# Shaping an antibody against the sporulation protein YabP

How does an antibody grip a surface where acidic, basic and greasy side chains lie close together along β-strands? Charges need partners, nonpolar groups need cover, and any polar group that loses its water needs a hydrogen bond in return. Our target is YabP from Lachnospiraceae, possibly a single domain of it.

Target: MQHRFVLEKRSRGQVSGVKDVRSFDEKVILLATEEGQITIKGEGLHVNLLDLEKGEVELSGKVDSVVYGERKGSGRKNESLMKRLFQ

Starting antibody Fv: VH: EVQLVESGGGLVQPGGSLRLSCAASGFTFDDYFMHWVRKAPGKGLEWVARIWPDDGYTRYADSVKGRFTISADTSKNTAYLQMNSLRAEDTAVYYCSRDLTSFNRPDNYWGQGTLVTVSS VL: DIQMTQSPSSLSASVGDRVTITCRASQDILGLLAWYQEKPGKAPKLLIYSATSLQSGVPSRFSGSRSGTDFTLTISSLQPEDFATYYCQQGSSIPYTFGQGTKVEIK

Modelled complex:
Amino acid sequence: MQHRFVLEKRSRGQVSGVKDVRSFDEKVILLATEEGQITIKGEGLHVNLLDLEKGEVELSGKVDSVVYGERKGSGRKNESLMKRLFQ
Amino acid sequence: EVQLVESGGGLVQPGGSLRLSCAASGFTFDDYFMHWVRKAPGKGLEWVARIWPDDGYTRYADSVKGRFTISADTSKNTAYLQMNSLRAEDTAVYYCSRDLTSFNRPDNYWGQGTLVTVSS
Amino acid sequence: DIQMTQSPSSLSASVGDRVTITCRASQDILGLLAWYQEKPGKAPKLLIYSATSLQSGVPSRFSGSRSGTDFTLTISSLQPEDFATYYCQQGSSIPYTFGQGTKVEIK
Repeated sequence: MQHRFVLEKRSRGQVSGVKDVRSFDEKVILLATEEGQITIKGEGLHVNLLDLEKGEVELSGKVDSVVYGERKGSGRKNESLMKRLFQ
Repeated sequence: EVQLVESGGGLVQPGGSLRLSCAASGFTFDDYFMHWVRKAPGKGLEWVARIWPDDGYTRYADSVKGRFTISADTSKNTAYLQMNSLRAEDTAVYYCSRDLTSFNRPDNYWGQGTLVTVSS
Repeated sequence: DIQMTQSPSSLSASVGDRVTITCRASQDILGLLAWYQEKPGKAPKLLIYSATSLQSGVPSRFSGSRSGTDFTLTISSLQPEDFATYYCQQGSSIPYTFGQGTKVEIK
């Protein structure tokens, strides 16, 4: 599935290549995608459409940031490596 | 095999404190949201709190905000619920649960629960 | 908060009966609804996730359906081990709320 993230006016987002919706609330949306985990932070965030058979998510609200984690297995696996390195 | 084992329940007077533990095994702890859910005698299930163990992001039910704190120690694969200022209505069996809300992670697991009784 | 209105509160049925339990969400929950089975002294067990998807290891006599904000759990032919309390739960919005439960009792 090809991943795309289109954000219009910092308030309407369309996301494809979505493998899982890990959690969401009005401040944070966490998505697992073909290109890694996405952390979307903002205010008044809302998931307007969720279709994981097609791998699609639509969201709205004031988007403050979109941060990608590591592509291979999301940022958690790389963070675990970082934790081991700093021990 | 996935296992969740709660501990730390007991009898406590109103205003007291307890700390519950949920020891997890059989999965990569950092990959899953951990939740506490409770069931009071004669009542239904009530979600209490959620944590993302990797970065410590927490959310709470209004009934426990300011009194309960969920935390996780990823080095021990353990989630905790610190319960302060306990009230009679907090009497319940407390369950920890994995992945209560994830859409594509259908393997939701629950511990067997630990009983908390708040009584004079 | 999203209210989950579950109906009925209890029902009596015989082995072999078709049982239907309904759950209505007070607002859109994106189909993020789960059904759980609870037996005395046991932790809840997930039966249905995402409104209609059967959890691995759950018998095919259990099914879920959705019409807008109305959700249904159906047991096509009730078995002795199905006498339990059933809960719906929405996963779309904090706080994650459960229905009040439906106790299925032997007639």

Every structure here is computed rather than measured, and so is every effect on binding. Numbering is sequential along each chain. Antibody residues carry HC (heavy chain) or LC (light chain), and unlabelled residues are the target's. Each mutant is compared with the baseline, the best design so far, and is dropped unless it improves on it.

## 1. HC R50K

Problem: Plainly, does R50K in CDR-H2 help or harm binding?

Solution: It is predicted to help, and becomes the baseline. Like arginine, lysine hydrogen-bonds to Ser23 and forms a salt bridge with Asp25. Its smaller tip may let neighbours settle: HC Phe103 and LC Tyr96 gain bonds to the backbone of Val21 and Phe24 respectively, although HC Ser102 releases Asp20 and LC Leu32 leaves Leu50.

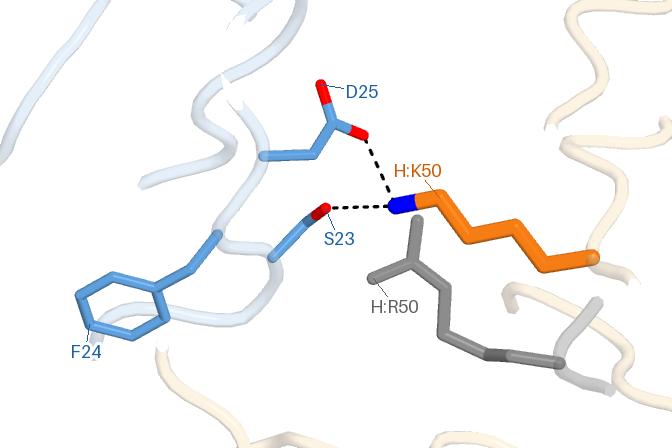
HC R50K near Ser23, Phe24 and Asp25, with the old side chain gray, the new one orange and target residues blue. These views use one predicted model apiece and draw its polar contacts as dashes; the text goes by what most predictions agree on, which may be fewer bonds.

## 2. LC L32D

Problem: Should L32D in CDR-L1 go into affinity maturation?

Solution: No; it seems to undermine predicted binding severely. Leucine rests against Phe24, whereas the aspartate mutant cannot be placed reliably on the target. A charge probably suits this aromatic surface poorly.

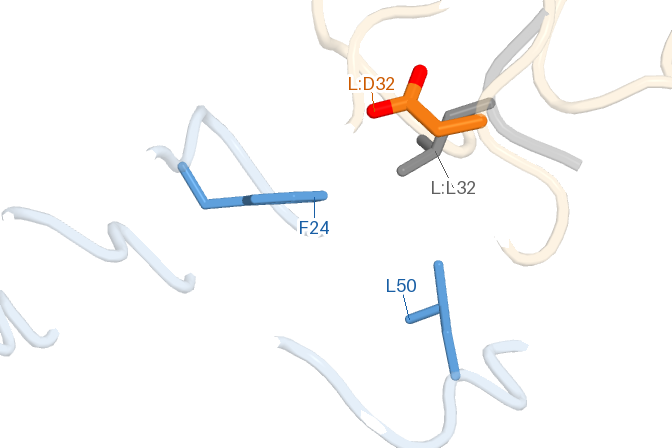
LC L32D with Phe24 and Leu50.

## 3. LC Y96G

Problem: Would Y96G in CDR-L3 be worth keeping?

Solution: No, modelled binding declines. Glycine gives up tyrosine's hydrogen bond to the Phe24 backbone. The antibody shifts, and HC Phe103 trades its Val21 backbone bond for simple packing, suggesting that the tyrosine steadies the pose.

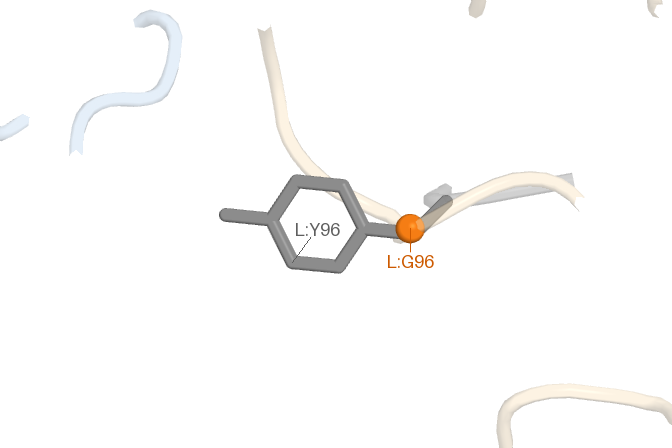
LC Y96G, with the old binder overlaid on the new pose.

## 4. HC Y32E

Problem: What is the expected outcome of Y32E in CDR-H1?

Solution: Probably improved binding, so it joins R50K in the baseline. Tyrosine only grazes Arg22, but glutamate forms a salt bridge with it, and HC Trp52 gains contact with Thr39. These gains apparently outweigh losses that include HC Asp99's own bridge to Arg22 and HC Lys50's bond to Ser23.

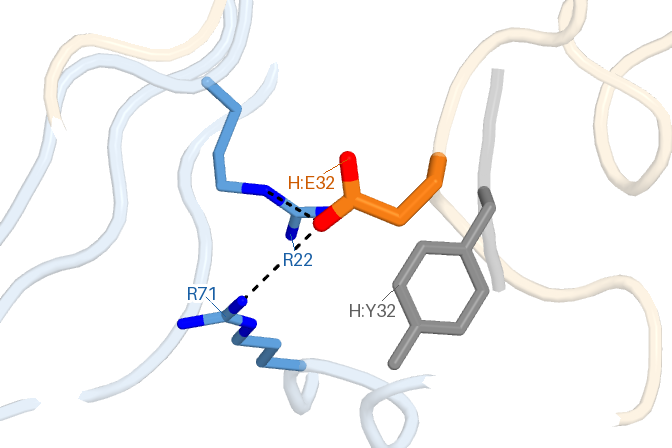
HC Y32E near Arg22 and Arg71, with the old binder overlaid on the new pose.

## 5. LC I94G

Problem: Does I94G in CDR-L3 damage binding?

Solution: It does; predicted binding suffers. Isoleucine lies against Asp25, while glycine only skims Asp25 and Glu26. Even a charged residue offers surface to cover, and the lost cover may explain the decline.

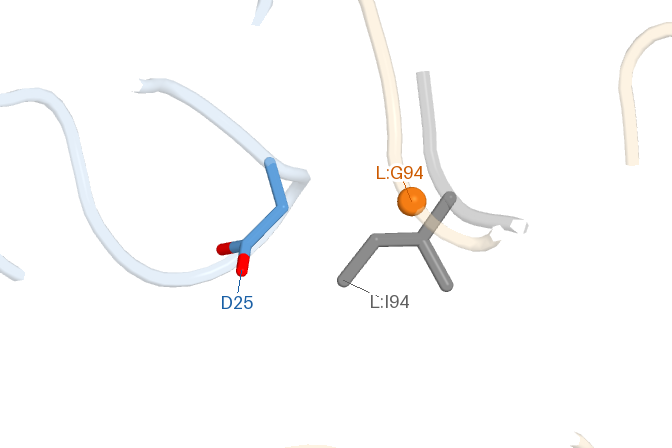
LC I94G beside Asp25.

## 6. HC D30N

Problem: Does D30N in CDR-H1 help or harm?

Solution: It harms predicted binding. Aspartate brushes Lys72; asparagine holds no lasting contact, and the pose moves. Lost charge attraction may contribute, but so faint a contact explains little.

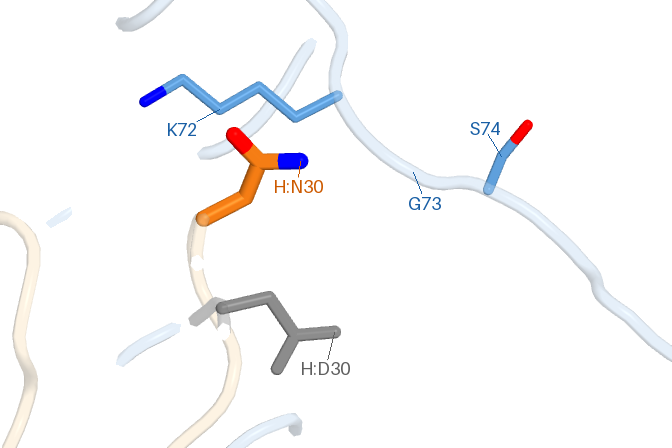
HC D30N with Lys72, Gly73 and Ser74.

## 7. LC L30G

Problem: Should L30G in CDR-L1 go forward?

Solution: No; predicted binding falls sharply. Leucine meets Val47, and glycine has no side chain to replace it. The mutation probably leaves this hydrophobic patch uncovered, and may also loosen the loop.

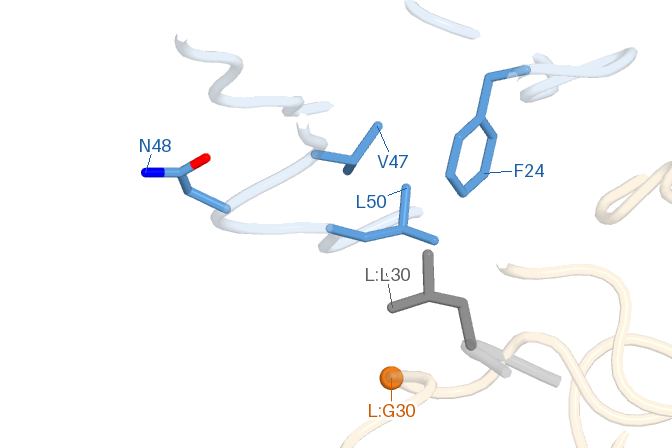
LC L30G with Phe24, Val47, Asn48 and Leu50.

## 8. HC F27K

Problem: If adopted, would F27K in CDR-H1 earn its place?

Solution: No, computed binding weakens. Neither residue touches the target consistently, so contacts offer no explanation. Phenylalanine here often supports the loop from within, which lysine may do poorly.

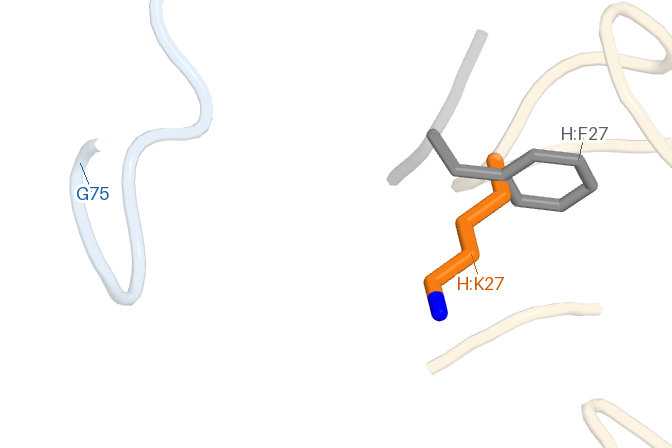
HC F27K near Gly75.

## 9. LC Y96N

Problem: What should we expect from Y96N in CDR-L3?

Solution: Probably diminished binding. The Phe24 backbone bond disappears, the pose shifts, and HC Thr101 loses its bond to the Arg22 backbone. Asparagine can donate hydrogen bonds, but presumably lacks tyrosine's reach.

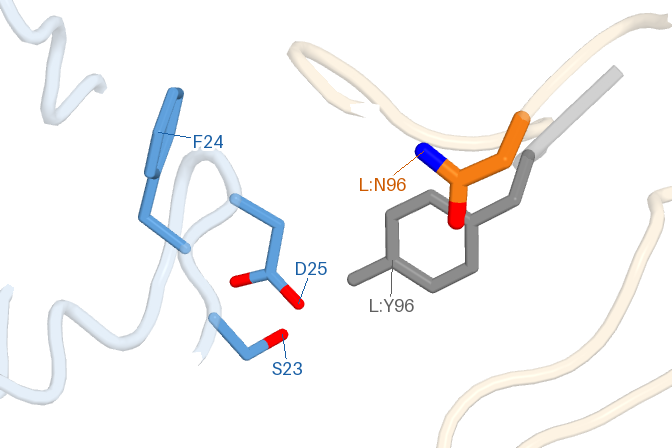
LC Y96N with Ser23, Phe24 and Asp25.

## 10. HC T101M

Problem: Is T101M in CDR-H3 damaging?

Solution: It is; predicted binding suffers greatly. Threonine hydrogen-bonds to the Arg22 backbone, whereas methionine merely brushes Val21 and Arg22. A long side chain without a hydroxyl seems ill suited to this polar spot.

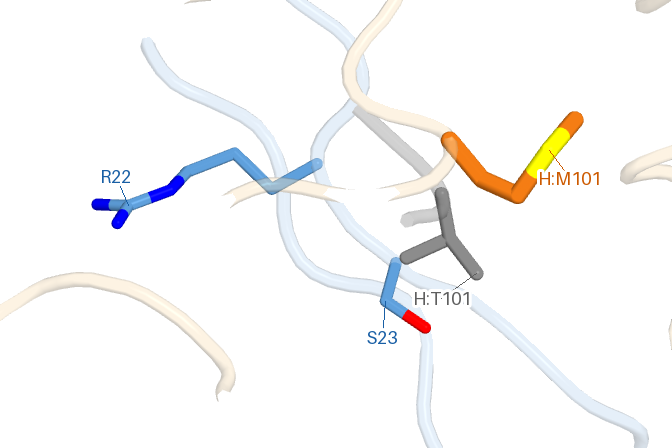
HC T101M beside Arg22 and Ser23.

## 11. HC D31L

Problem: Does D31L in CDR-H1 help binding or harm it?

Solution: It is predicted to harm it. Aspartate forms a salt bridge with Arg22, leans on Lys72 and bonds to that lysine's backbone. Leucine manages only a bond from its own backbone to Arg22, so the carboxylate likely matters among these basic neighbours.

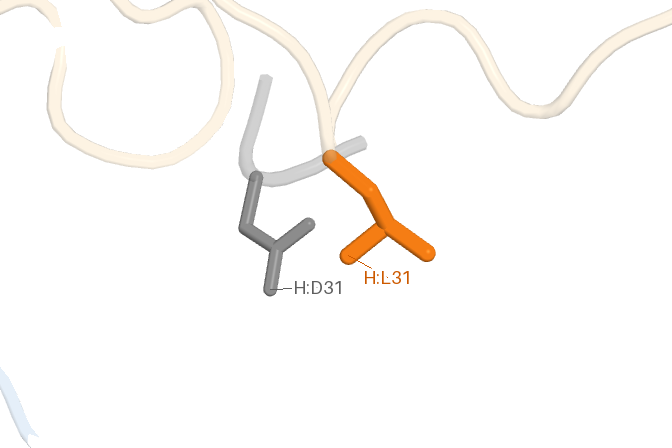
HC D31L, with the old binder overlaid on the new pose.

## 12. LC L30T

Problem: Does L30T in CDR-L1 belong in the next round?

Solution: No; it seems to undermine modelled binding. Threonine touches Asn48 instead of Val47, and HC Phe103 loses its backbone bond to Asp20. A shorter, more polar residue apparently substitutes poorly for leucine.

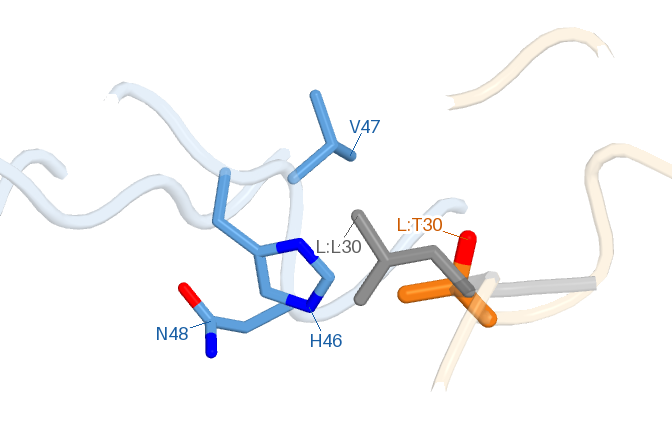
LC L30T near His46, Val47 and Asn48, with the old binder overlaid on the new pose.

## 13. HC S102W

Problem: Would S102W in CDR-H3 be worth keeping?

Solution: No, predicted binding declines. Serine nestles against Arg22, bonding to its backbone through both main chain and side chain. Tryptophan keeps no stable contact, and neighbouring HC Phe103 loses its bonds to Asp20 and Val21. Bulk probably pushes the loop off the strand.

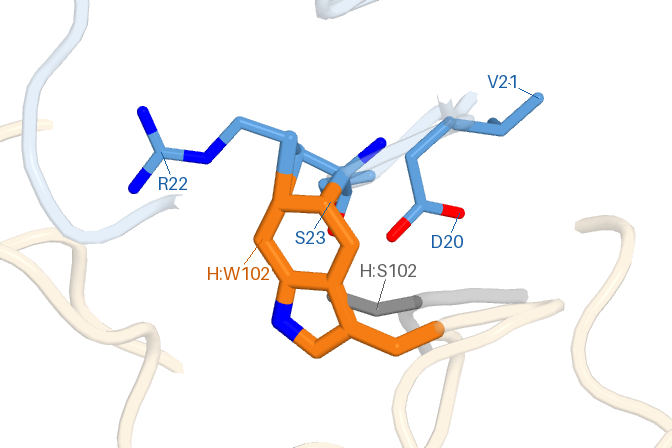
HC S102W with Asp20, Val21, Arg22 and Ser23.

## 14. HC D31P

Problem: What is the expected result of D31P in CDR-H1?

Solution: Probably weaker binding. The contacts with Arg22 and Lys72 vanish, the antibody moves, and LC Tyr96 releases Phe24. Like leucine, proline lacks the negative charge, and its ring may also reshape the loop.

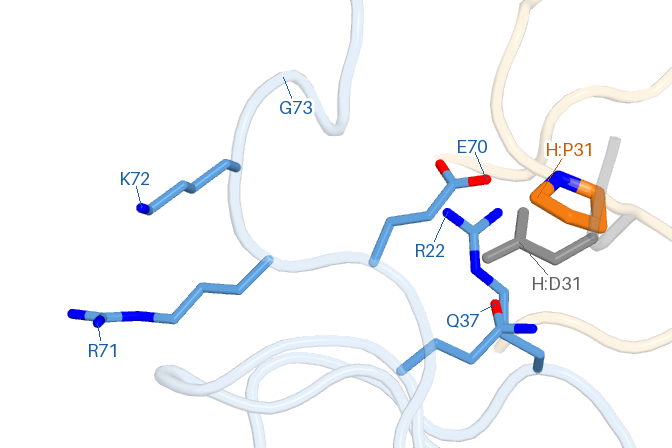
HC D31P with nearby residues including Arg22, Arg71 and Lys72.

## 15. LC L30A

Problem: Does L30A in CDR-L1 damage binding?

Solution: It does, in the prediction. Leucine's packing against Val47 dwindles to glancing contact with Val47 and Leu50. Alongside glycine and threonine, this suggests that the position needs nonpolar length.

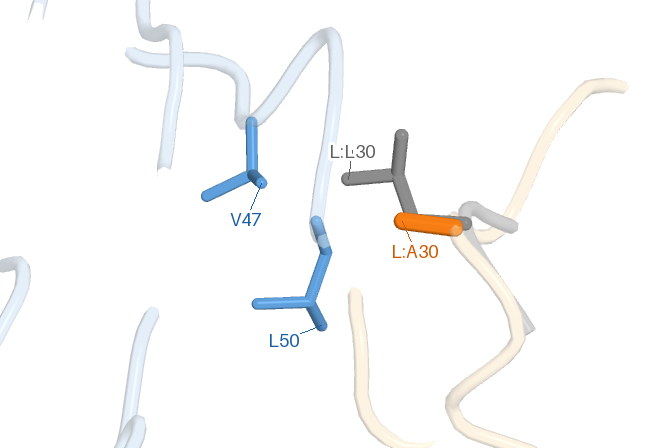
LC L30A near Val47 and Leu50, with the old binder overlaid on the new pose.

## 16. HC F103Y

Problem: Plainly, does F103Y in CDR-H3 help or harm?

Solution: It helps predicted binding, and joins the baseline. Both residues cover Leu50 and Leu52 while their backbone bonds to Asp20 and Val21. Elsewhere, LC Leu30 now reaches Phe24. The added hydroxyl shows no target partner, so the gain may come from subtle repacking.

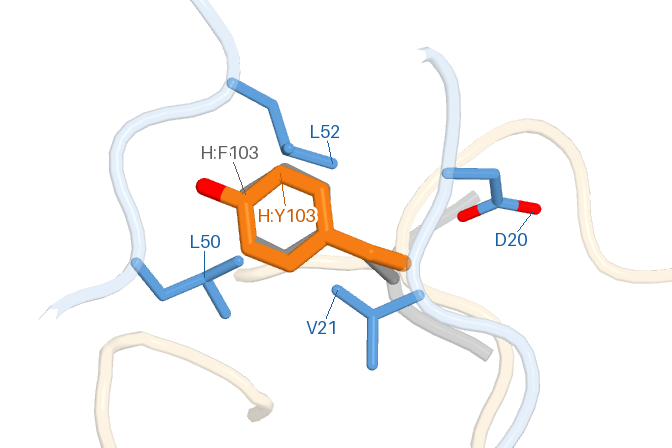
HC F103Y with Asp20, Val21, Leu50 and Leu52.

## 17. HC S102M

Problem: Should S102M in CDR-H3 go into affinity maturation?

Solution: No; predicted binding drops steeply. Serine's bonds to Arg22 go, the pose changes, and HC Tyr103 and HC Asn104 lose their backbone bonds along Asp20 and Val21. As with tryptophan, a larger residue seems to unzip the loop from the strand.

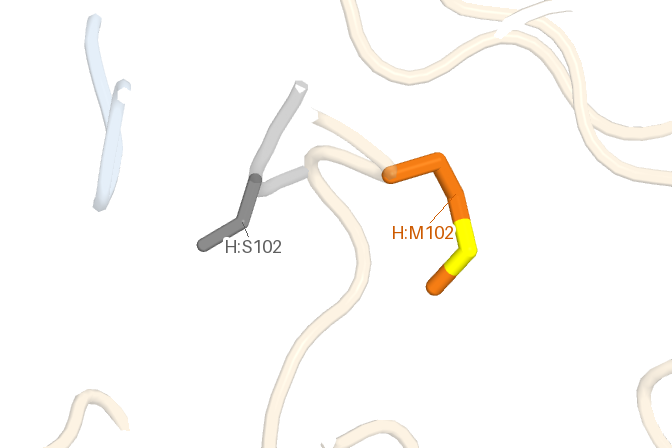
HC S102M, with the old binder overlaid on the new pose.

## 18. LC Y96R

Problem: If adopted, would Y96R in CDR-L3 be worth keeping?

Solution: No, modelled binding declines dramatically. Arginine loses the Phe24 backbone bond and only skims Ser23 and Phe24. In the shifted pose, HC Arg105 gains a salt bridge with Asp20, but HC Ser102 releases Arg22. Length alone apparently cannot replace tyrosine's ring and hydroxyl.

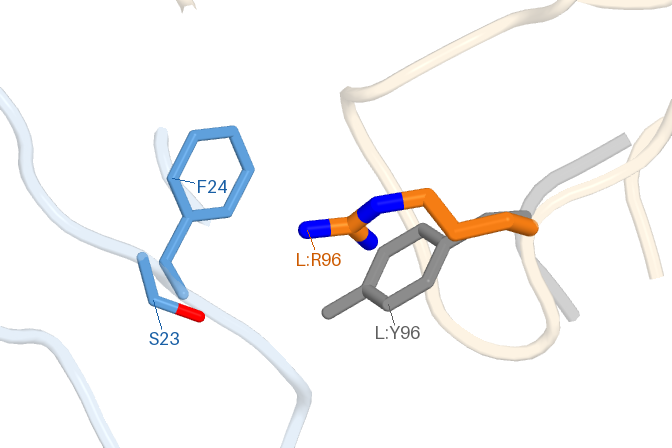
LC Y96R beside Ser23 and Phe24.

## What this target wants

The best design carries HC R50K + Y32E + F103Y. It is predicted to bind far better than the starting antibody, with moderate confidence in the modelled interface.

Final Fv: VH: EVQLVESGGGLVQPGGSLRLSCAASGFTFDDEFMHWVRKAPGKGLEWVAKIWPDDGYTRYADSVKGRFTISADTSKNTAYLQMNSLRAEDTAVYYCSRDLTSYNRPDNYWGQGTLVTVSS VL: DIQMTQSPSSLSASVGDRVTITCRASQDILGLLAWYQEKPGKAPKLLIYSATSLQSGVPSRFSGSRSGTDFTLTISSLQPEDFATYYCQQGSSIPYTFGQGTKVEIK

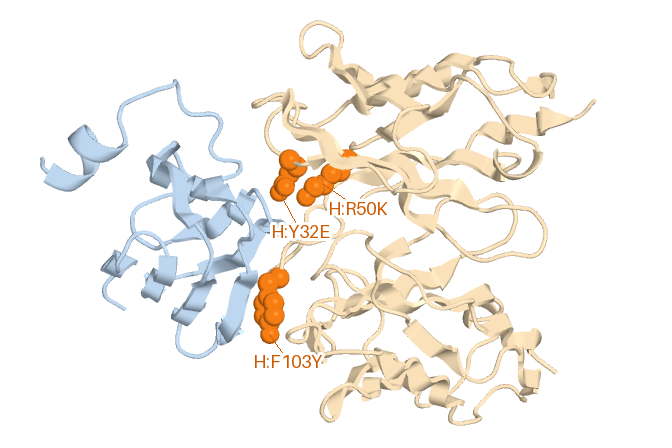
The final complex, with the target pale blue, the antibody pale orange and the mutated side chains as orange spheres.

The predictions favor CDR-H3 lying close along Lys19 to Arg22. That calls for small hydroxyl-bearing residues at HC 101 and 102, and an aromatic at HC 103, preferably tyrosine, over Leu50 and Leu52. LC Tyr96 extends the backbone bonding to Phe24.

They also favor matched charges: glutamate at HC 32 for Arg22, and lysine at HC 50 for Asp25, which HC Arg59 also engages. Aspartate is preferred at HC 30 and 31, although the final model shows only a backbone bond from the latter. Leucines at LC 30 and 32 suit the patch around Phe24 and Val47, and LC Ile94 covers Asp25.

The models argue against bulk at HC 101 or 102, charge at LC 32, shortening LC 30 or 94, and replacing LC Tyr96. Even HC Phe27, which has no lasting target contact, seems best left alone.